# Side-chain changes in a minibinder against a Microbispora AMP-binding enzyme

The target was an AMP-binding enzyme from Microbispora, possibly a single domain of it. Its site combined an exposed β-strand edge, a neighboring helix and the loop leading into that helix, with hydrophobic side chains flanked by charged ones.

Target sequence: MRGQPGGAGSPGPCGGSRFPEIADSLVIDTGQLGREGRLLLFVTLAEGAELSGELVSRLRTALRTELSPRHVPDEIHVVPGIPRTLSGKKLEVPVRKILLGTPVEKAANPDAMANPEVLAHFTPQQ

Starting binder, 66 residues: DAEKDLLKALTKLLLSDVSPEEKREMLRRIYEKYKDEKDSGFKVSEKGNSLKIRFSDGVRLRVPVA

Structure prediction before any mutation:
């Protein structure tokens, strides 16, 4: 008789309350040993959210003032999803490898992922 | 203003439930509409399966197809 608990099945947004329009995010530093890289922010929009001018302005401000004072060029990437394992863990190392040029099929095993199709959005054609 | 209109069009594309082929056509139309924009503080380019917006303050926004 307890097939369905009342209330929300999921708690509130993960991460900070500063950007409720952002459902998920991933920060990658492409720096290598002895070489500076770029700091990249990948975001997914929350259900019902819009990519408004207000949101973009807040993201632009945060990138310039909060993410990295040493990495002047800042990039925001809106993606359909952040790559995660079937257990829900973010795939940071595979994404970094893909961004640095590793072919997608060598960087990650799609059978171990909840959302393998999103990896195509992380190629280094930037 | 053109930036606000662009962002509305991108939101519609991101949230649309249509085929990837239709999303690519929507993205191409957005690119064609704004590729010559000069007075709004942004430049639009198309690369791979994404639309990139470079703002005058140096920030880049990338919006994918599908």
């Amino acid at each position: 008789m307890r097939g369905q608990p009342g209330g929300a099945g999921s708690p509130g947004p993960c991460g900070g309350s500063r950007f409720p329009e952002i459902a998920d995010s991933l920060v990658i530093d492409t720096g290598q040993l002895g070489r500076e890289g770029r700091l990249l922010l990948f975001v997914t929009l929350a259900e019902g959210a819009e990519l408004s001018g207000e949101l973009v302005s807040r993201l632009r401000t945060a990138l310039r003032t909060e993410l990295s004072p040493r990495h002047v060029p800042d990039e925001i990437h809106v993606v359909p999803g952040i790559p995660r394992t079937l257990s829900g863990k973010k795939l940071e190392v595979p994404v970094r490898k893909i961004l640095l040029g590793t072919p997608v099929e060598k960087a990650a095993n799609p059978d171990a992922m909840a959302n393998p199709e999103v990896l195509a959005h992380f190629t280094p054609q930037q | 203003d053109a930036e606000k209109d662009l962002l509305k069009a991108l939101t519609k594309l991101l949230l649309s439930d249509v085929s990837p082929e239709e999303k690519r056509e929507m993205l191409r139309r957005i690119y064609e509409k704004y590729k010559d924009e000069k007075d709004s503080g942004f430049k639009v380019s198309e690369k791979g399966n994404s639309l990139k917006i470079r703002f005058s303050d140096g920030v880049r926004l990338r919006v994918p197809v599908a």

All structures and outcomes here were computed, so each change in binding is a prediction rather than a measurement.

In the starting model, the binder's third strand paired with target Asp74, Ile76 and Val78 through backbone hydrogen bonds. Its first helix lay against target Glu50, Leu51, Val56 and Val78, while binder Asp57 formed salt bridges with target Arg60 and Arg64. Each candidate was made from, and compared with, the best design so far, called the incumbent.

## 1. Leu7Glu

Leu7Glu reduced predicted binding. Leu7, in the binder's first helix, had rested against target Leu51 and Val56, and the candidate could not be placed reliably on the target. A carboxylate is costly to strip of water, which probably made it a poor partner for these hydrophobic residues.

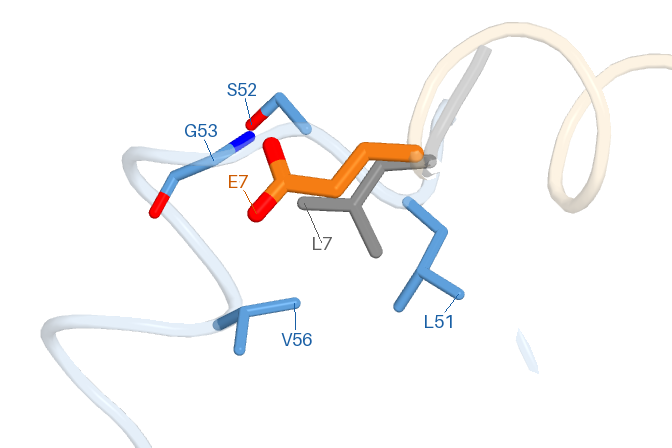
Leu7Glu laid onto the earlier pose, with the old side chain gray, the new one orange, and target Leu51, Ser52, Gly53 and Val56 blue. In every panel, a dashed line is a polar contact in that particular model; the text goes by what most predictions agree on, which may be fewer bonds.

## 2. Val65Lys

Val65Lys underperformed in silico. The valine, in the binder's terminal loop, had only grazed target His121. The candidate had no dependable binding geometry, and so slight an original contact did not explain the loss.

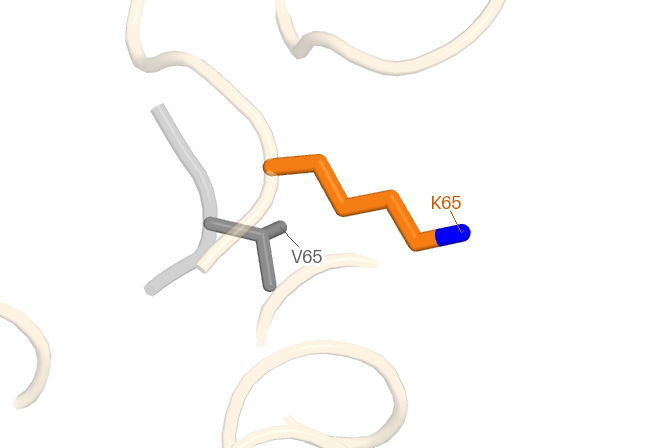
Val65Lys laid onto the earlier pose, with no target residue near enough to draw.

## 3. Gly58Val

With Gly58Val, the modelled interface deteriorated. Gly58 sat in the binder's third strand, just brushing target Asp74, and the candidate's placement was uncertain. Glycine allows tight spaces and unusual backbone angles, either of which might have excluded a branched valine.

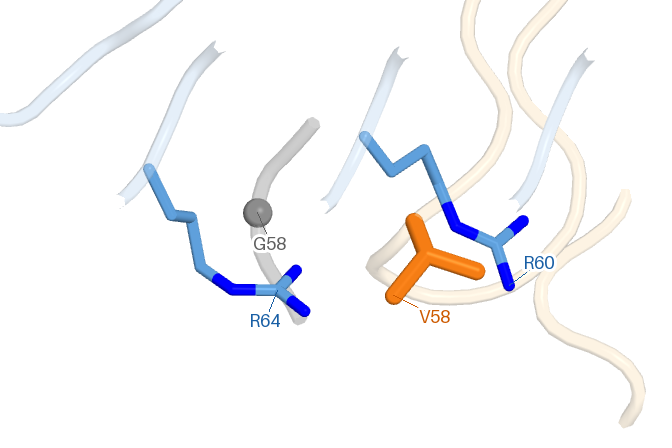
Gly58Val superimposed on the earlier pose, beside target Arg60 and Arg64.

## 4. Glu3Phe + Phe55Trp + Arg60Gln

Glu3Phe + Phe55Trp + Arg60Gln came out behind in the prediction. Binder Glu3, in the first helix, had hardly reached target Arg60, while Phe55, in the second strand, leaned on that arginine and target Val56. The binder's own Arg60 had formed a salt bridge with target Glu75. No reliable complex emerged. Lost charge pairing or added bulk could have contributed, but the changes were not separated.

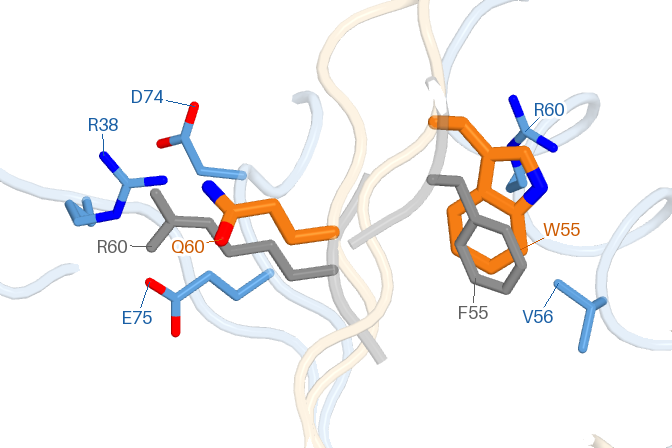
Arg60Gln and Phe55Trp with target Arg38, Val56, Arg60, Asp74 and Glu75.

## 5. Leu7Ser + Phe55Tyr + Leu61Tyr

Leu7Ser + Phe55Tyr + Leu61Tyr was expected to reduce affinity. Between them, the original residues had covered target Leu51, Val56, Arg60 and Ile76, the last through third-strand Leu61. The new contacts could not be established. A small polar serine may have left hydrophobic surface uncovered, or a tyrosine may have crowded the interface.

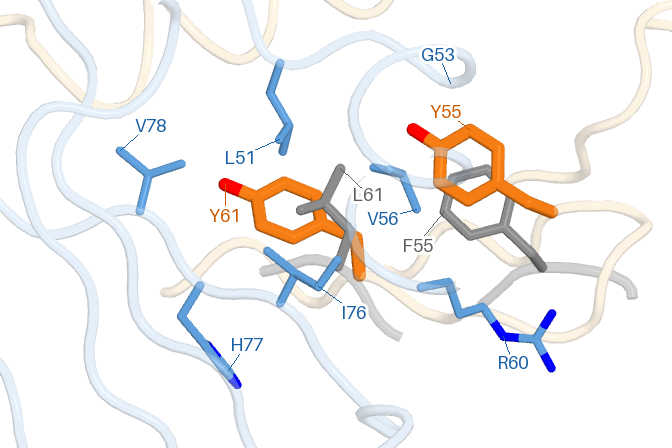
Leu61Tyr and Phe55Tyr near target Leu51, Val56, Arg60, Ile76 and Val78.

## 6. Leu15Arg + Val59Ile + Arg62Leu

Leu15Arg + Val59Ile + Arg62Leu far outperformed the starting design in silico. In the binder's first helix, Leu15 had only skimmed target Ala49, whereas arginine hydrogen-bonded to the backbone of target Ala46 and Ala49. Its long side chain and several donors suit the exposed carbonyls of a loop.

In the third strand, Ile59 kept valine's contacts with target Arg60 and Ile76 and, being one carbon larger, also reached Leu63 and Arg64. Binder Leu62 preserved the strand pairing and lay against target Glu75 as well as His77. Any of the three could have helped, and all were carried forward in the new incumbent.

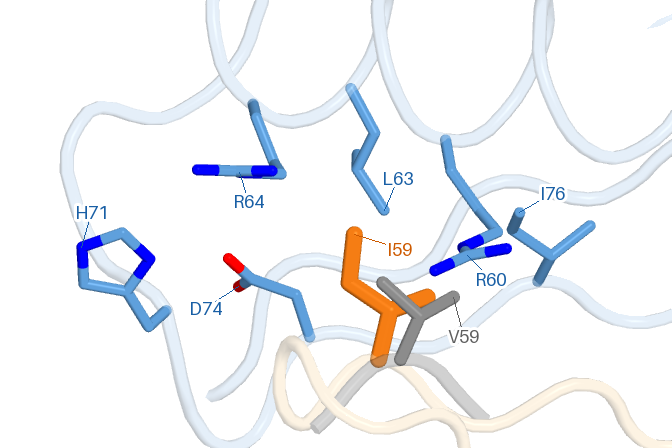
Val59Ile among target Arg60, Leu63, Arg64, His71, Asp74 and Ile76.

## 7. Lys8Pro + Arg15Lys + Ala66Leu

Predicted binding fell sharply with Lys8Pro + Arg15Lys + Ala66Leu. Binder Lys15 kept the hydrogen bond to target Ala49 but lost that to Ala46, and terminal Leu66 lost alanine's backbone hydrogen bond to target His121. Binder Lys8 had made no lasting contact; proline grazed target Leu51 and may have strained the first helix.

Elsewhere, binder Ile59 lost target Leu63, while binder Glu3 and Arg60 gained contacts with target Gly53 and Asp74, respectively. No single change could be blamed.

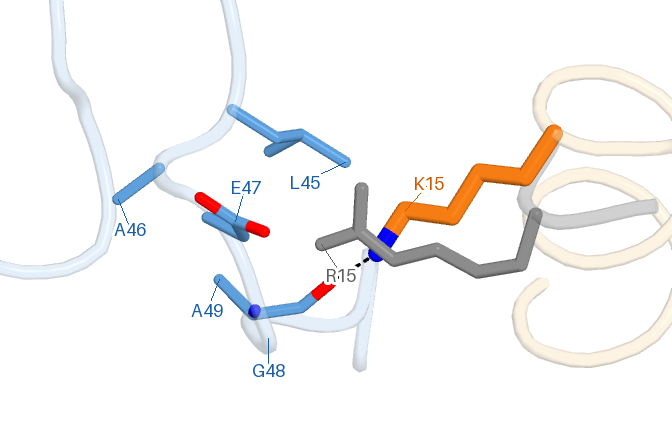
Arg15Lys beside the target stretch from Leu45 to Ala49.

## 8. Glu3Gln + Ile59Ala + Leu61Ile

Glu3Gln + Ile59Ala + Leu61Ile came out far behind in the prediction. Binder Ala59 retained target Arg60 but lost Leu63, Arg64 and Ile76, and binder residue 61 shifted from target Ile76 to Val56. Gln3 stayed as marginal as the glutamate it replaced, and binder Arg60 approached the like-charged target Arg38. Thinner hydrophobic packing around target Ile76 was a plausible cause.

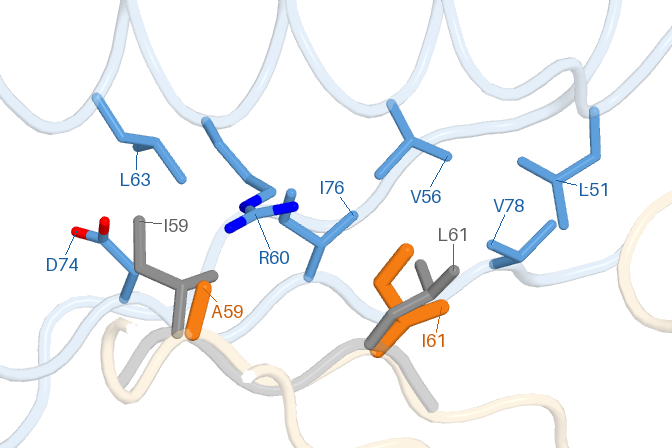
Ile59Ala and Leu61Ile with target Val56, Arg60, Leu63 and Ile76.

## 9. Leu14Trp + Gly58Arg + Leu62Gln

Leu14Trp + Gly58Arg + Leu62Gln greatly reduced predicted binding. Binder Leu14, in the first helix, had contacted target Val78, Gly58 had lain near target Asp74, and Leu62 against target Glu75 and His77. The candidate found no convincing position. Two much larger side chains may have obstructed its approach, though the polar glutamine could also have mattered.

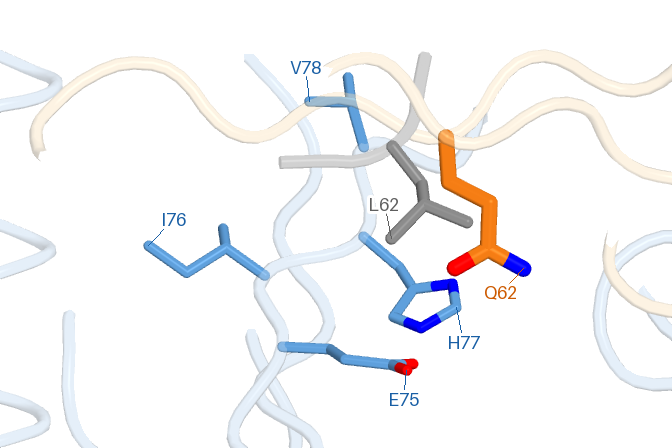
Leu62Gln laid onto the earlier pose, with target Glu75, Ile76, His77 and Val78.

## 10. Ser45Arg

Ser45Arg left predicted binding essentially unchanged. Neither side chain at this position in the binder's first strand made a persistent target contact, which probably explained the tolerance. The incumbent kept serine.

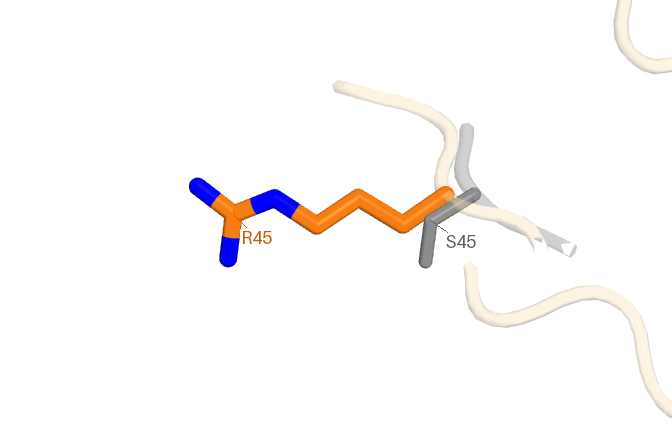
Ser45Arg, with no target residue close enough to show.

## 11. Arg60Lys

Arg60Lys came out about level in the prediction. Both binder residues made backbone hydrogen bonds with target Asp74 and Ile76, and lysine also rested against Glu75. Preserving the strand pairing and positive charge apparently sufficed, but the change was not kept.

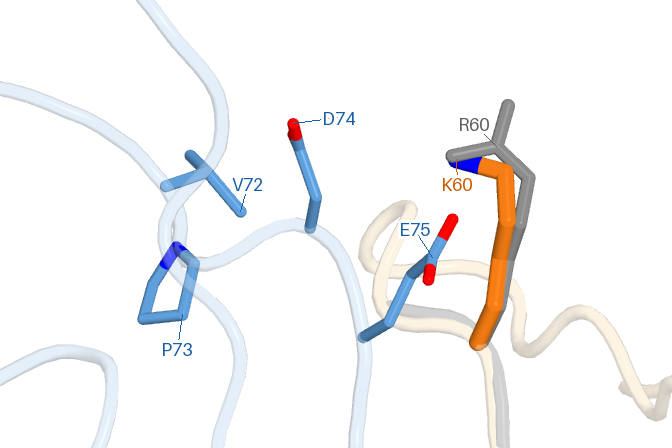
Binder Arg60Lys alongside target Val72, Pro73, Asp74 and Glu75.

## 12. Leu14Trp + Phe55Asn + Ile59Glu

With Leu14Trp + Phe55Asn + Ile59Glu, the modelled interface deteriorated severely. Binder Leu14 had met target Val78, while Phe55 and Ile59 together covered target Val56, Arg60, Leu63, Arg64 and Ile76. No trustworthy pose remained. Making two packing residues polar was a likely cause, despite the target arginines near the new glutamate, although tryptophan's bulk could not be ruled out.

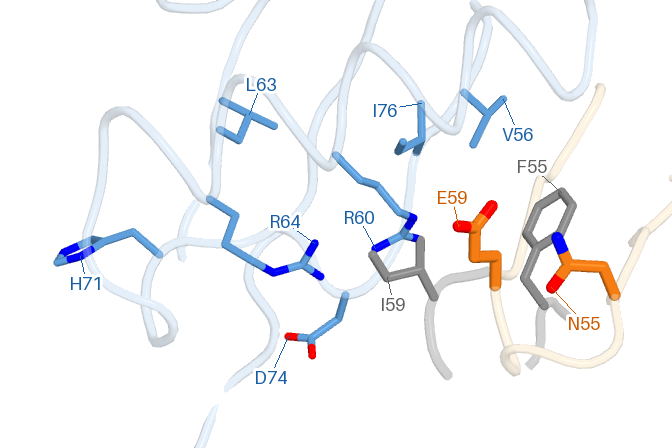
Ile59Glu and Phe55Asn with target Val56, Arg60, Leu63, Arg64 and Ile76.

## 13. Lys52Val

Lys52Val improved predicted binding and was carried forward. Neither residue at this position in the binder's second strand engaged the target steadily. The one new feature, binder Arg60 lying near the like-charged target Arg38, did not explain the gain. Valine favors β-strands and may have steadied the binder's sheet.

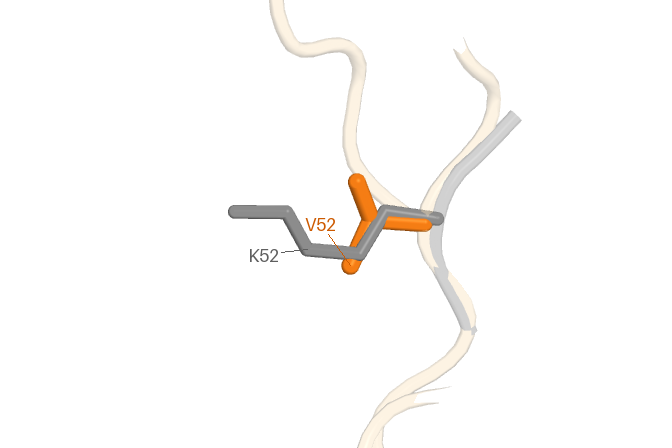
Lys52Val, with no target residue within drawing distance.

## 14. Ser56Asn + Gly58Val + Leu62Ala

Ser56Asn + Gly58Val + Leu62Ala underperformed by a wide margin in silico. The binder's loop residue Ser56 and nearby Gly58 had lightly touched target Arg60 and Asp74, respectively, while Leu62 covered target Glu75 and His77. The candidate's placement was unresolved. Gly58Val had already been unfavorable alone, and shortening Leu62 may have cost additional packing.

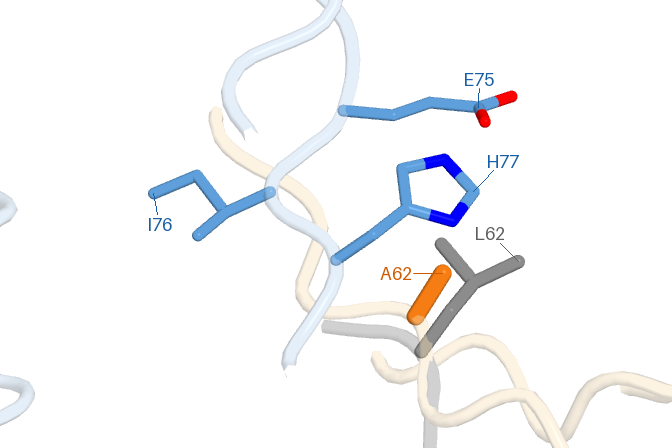
Leu62Ala opposite target Glu75, Ile76 and His77.

## 15. Phe55Tyr

Phe55Tyr was expected to enhance affinity, and this candidate became the incumbent. Both rings lay against target Val56 and Arg60, so the contacts offered no clear explanation. Tyrosine's hydroxyl may have suited the partly polar surroundings of the arginine. The same change had been part of candidate 5, a reminder that a losing combination can contain a change that helps in another setting.

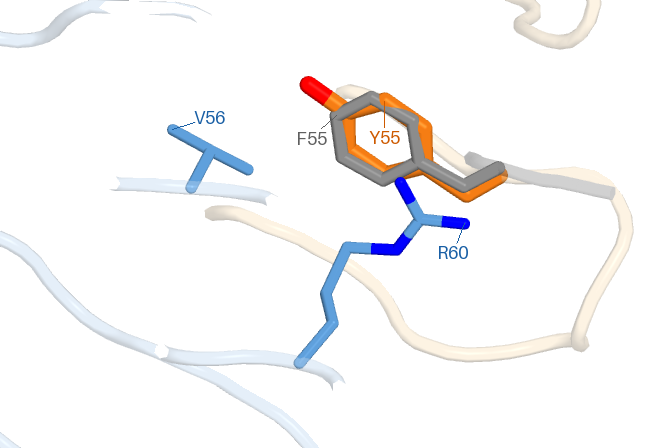
Phe55Tyr against target Val56 and Arg60.

## 16. Leu14Asp

Predicted binding was greatly reduced by Leu14Asp. Leucine had rested on target Val78, whereas aspartate held no stable contact. Binder Thr11 also lost target Glu50 and Leu51, and binder Arg15 lost its hydrogen bond to target Ala46. These wider losses suggested that Leu14 helped seat the first helix against the target loop.

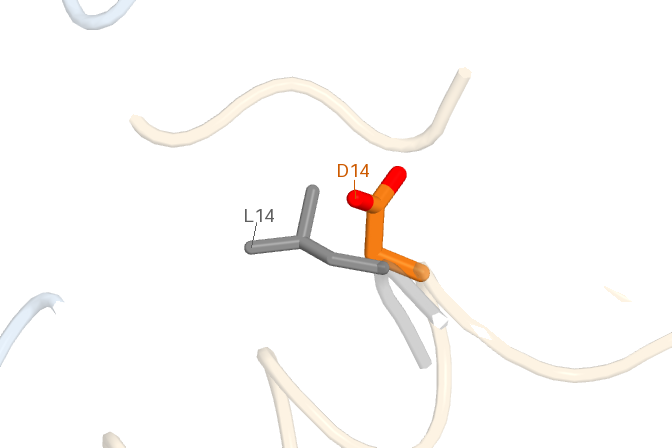
Leu14Asp with the old binder laid onto the new pose and no target residue near enough to draw.

## 17. Thr11Val

With Thr11Val, predicted binding stayed about the same. In the binder's first helix, threonine had contacted target Glu50 and hydrogen-bonded to the backbone of Leu51. Valine, similar in shape but lacking the hydroxyl, nestled against target Leu45 and Leu51 instead. Binder Pro64 also gained contact with target Val79 and a backbone hydrogen bond to His121. Gains and losses seemed to balance, and the incumbent kept threonine.

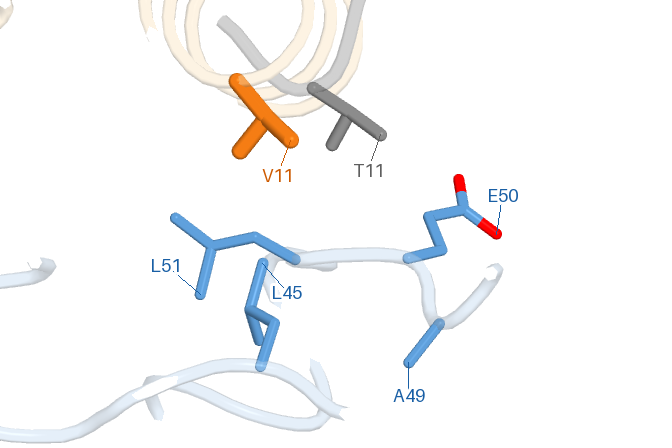
Thr11Val with target Leu45, Ala49, Glu50 and Leu51.

## 18. Leu7Glu

Leu7Glu, made this time in the current incumbent, came out far behind in the prediction. Leucine had covered target Leu51, Ser52 and Val56; glutamate instead contacted target Gly53 and hydrogen-bonded to its backbone. Binder Leu14 gained target Leu51, but these additions apparently could not replace the lost hydrophobic packing.

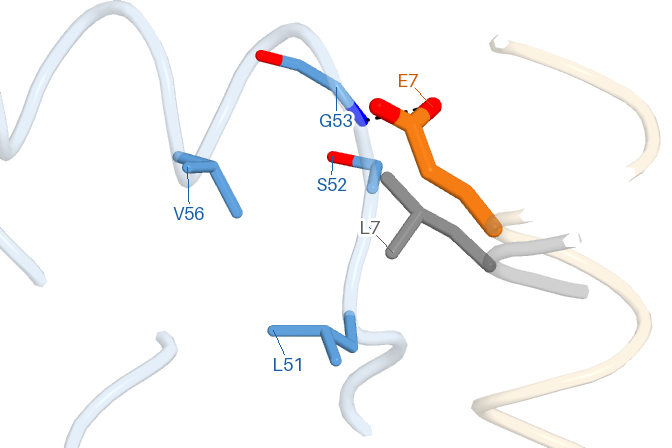
Leu7Glu near target Leu51, Ser52, Gly53 and Val56.

## The final design and what the predictions favored

The best design was candidate 15, carrying Leu15Arg + Lys52Val + Phe55Tyr + Val59Ile + Arg62Leu. It far outperformed the starting binder in silico, and its interface was modelled with confidence.

Final sequence: DAEKDLLKALTKLLRSDVSPEEKREMLRRIYEKYKDEKDSGFKVSEKGNSLVIRYSDGIRLLVPVA

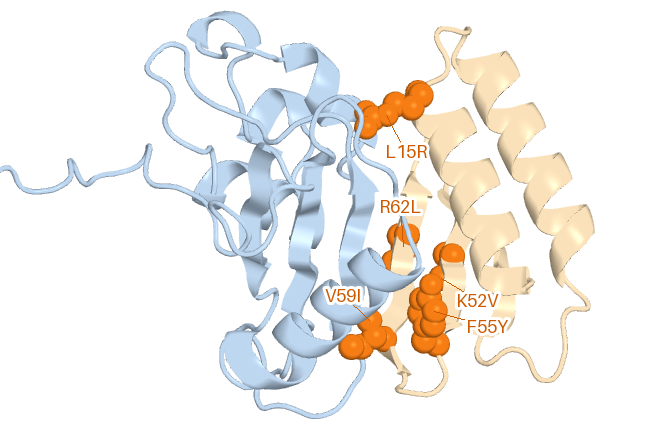
The final complex, with the target pale blue, the binder pale orange and the side chains that differ from the start as orange spheres.

The predictions favored a binder strand paired with the target edge from Asp74 to Val78, backed by hydrophobic side chains. Binder positions 60 and 62 supplied the backbone hydrogen bonds, with arginine or lysine serving about equally at 60. Ile59, Leu61 and Leu62 supplied packing, although none was varied alone. Nearby, tyrosine was preferred to phenylalanine at binder position 55, and Asp57, never varied, paired with target Arg60. Away from the interface, valine was preferred to lysine at binder position 52.

On the binder's first helix, the predictions favored leucines at 7 and 14, facing target Leu51, Val56 and Val78. Binder position 11 accepted threonine or valine. Arginine at 15 reached the target loop's backbone, though its contribution was never isolated.

The clearest things to avoid, according to the predictions, were acidic residues at binder positions 7 and 14, valine in place of Gly58, and lysine at 65. Combinations that made the packing residues at 55, 59 or 62 small or strongly polar were also disfavored.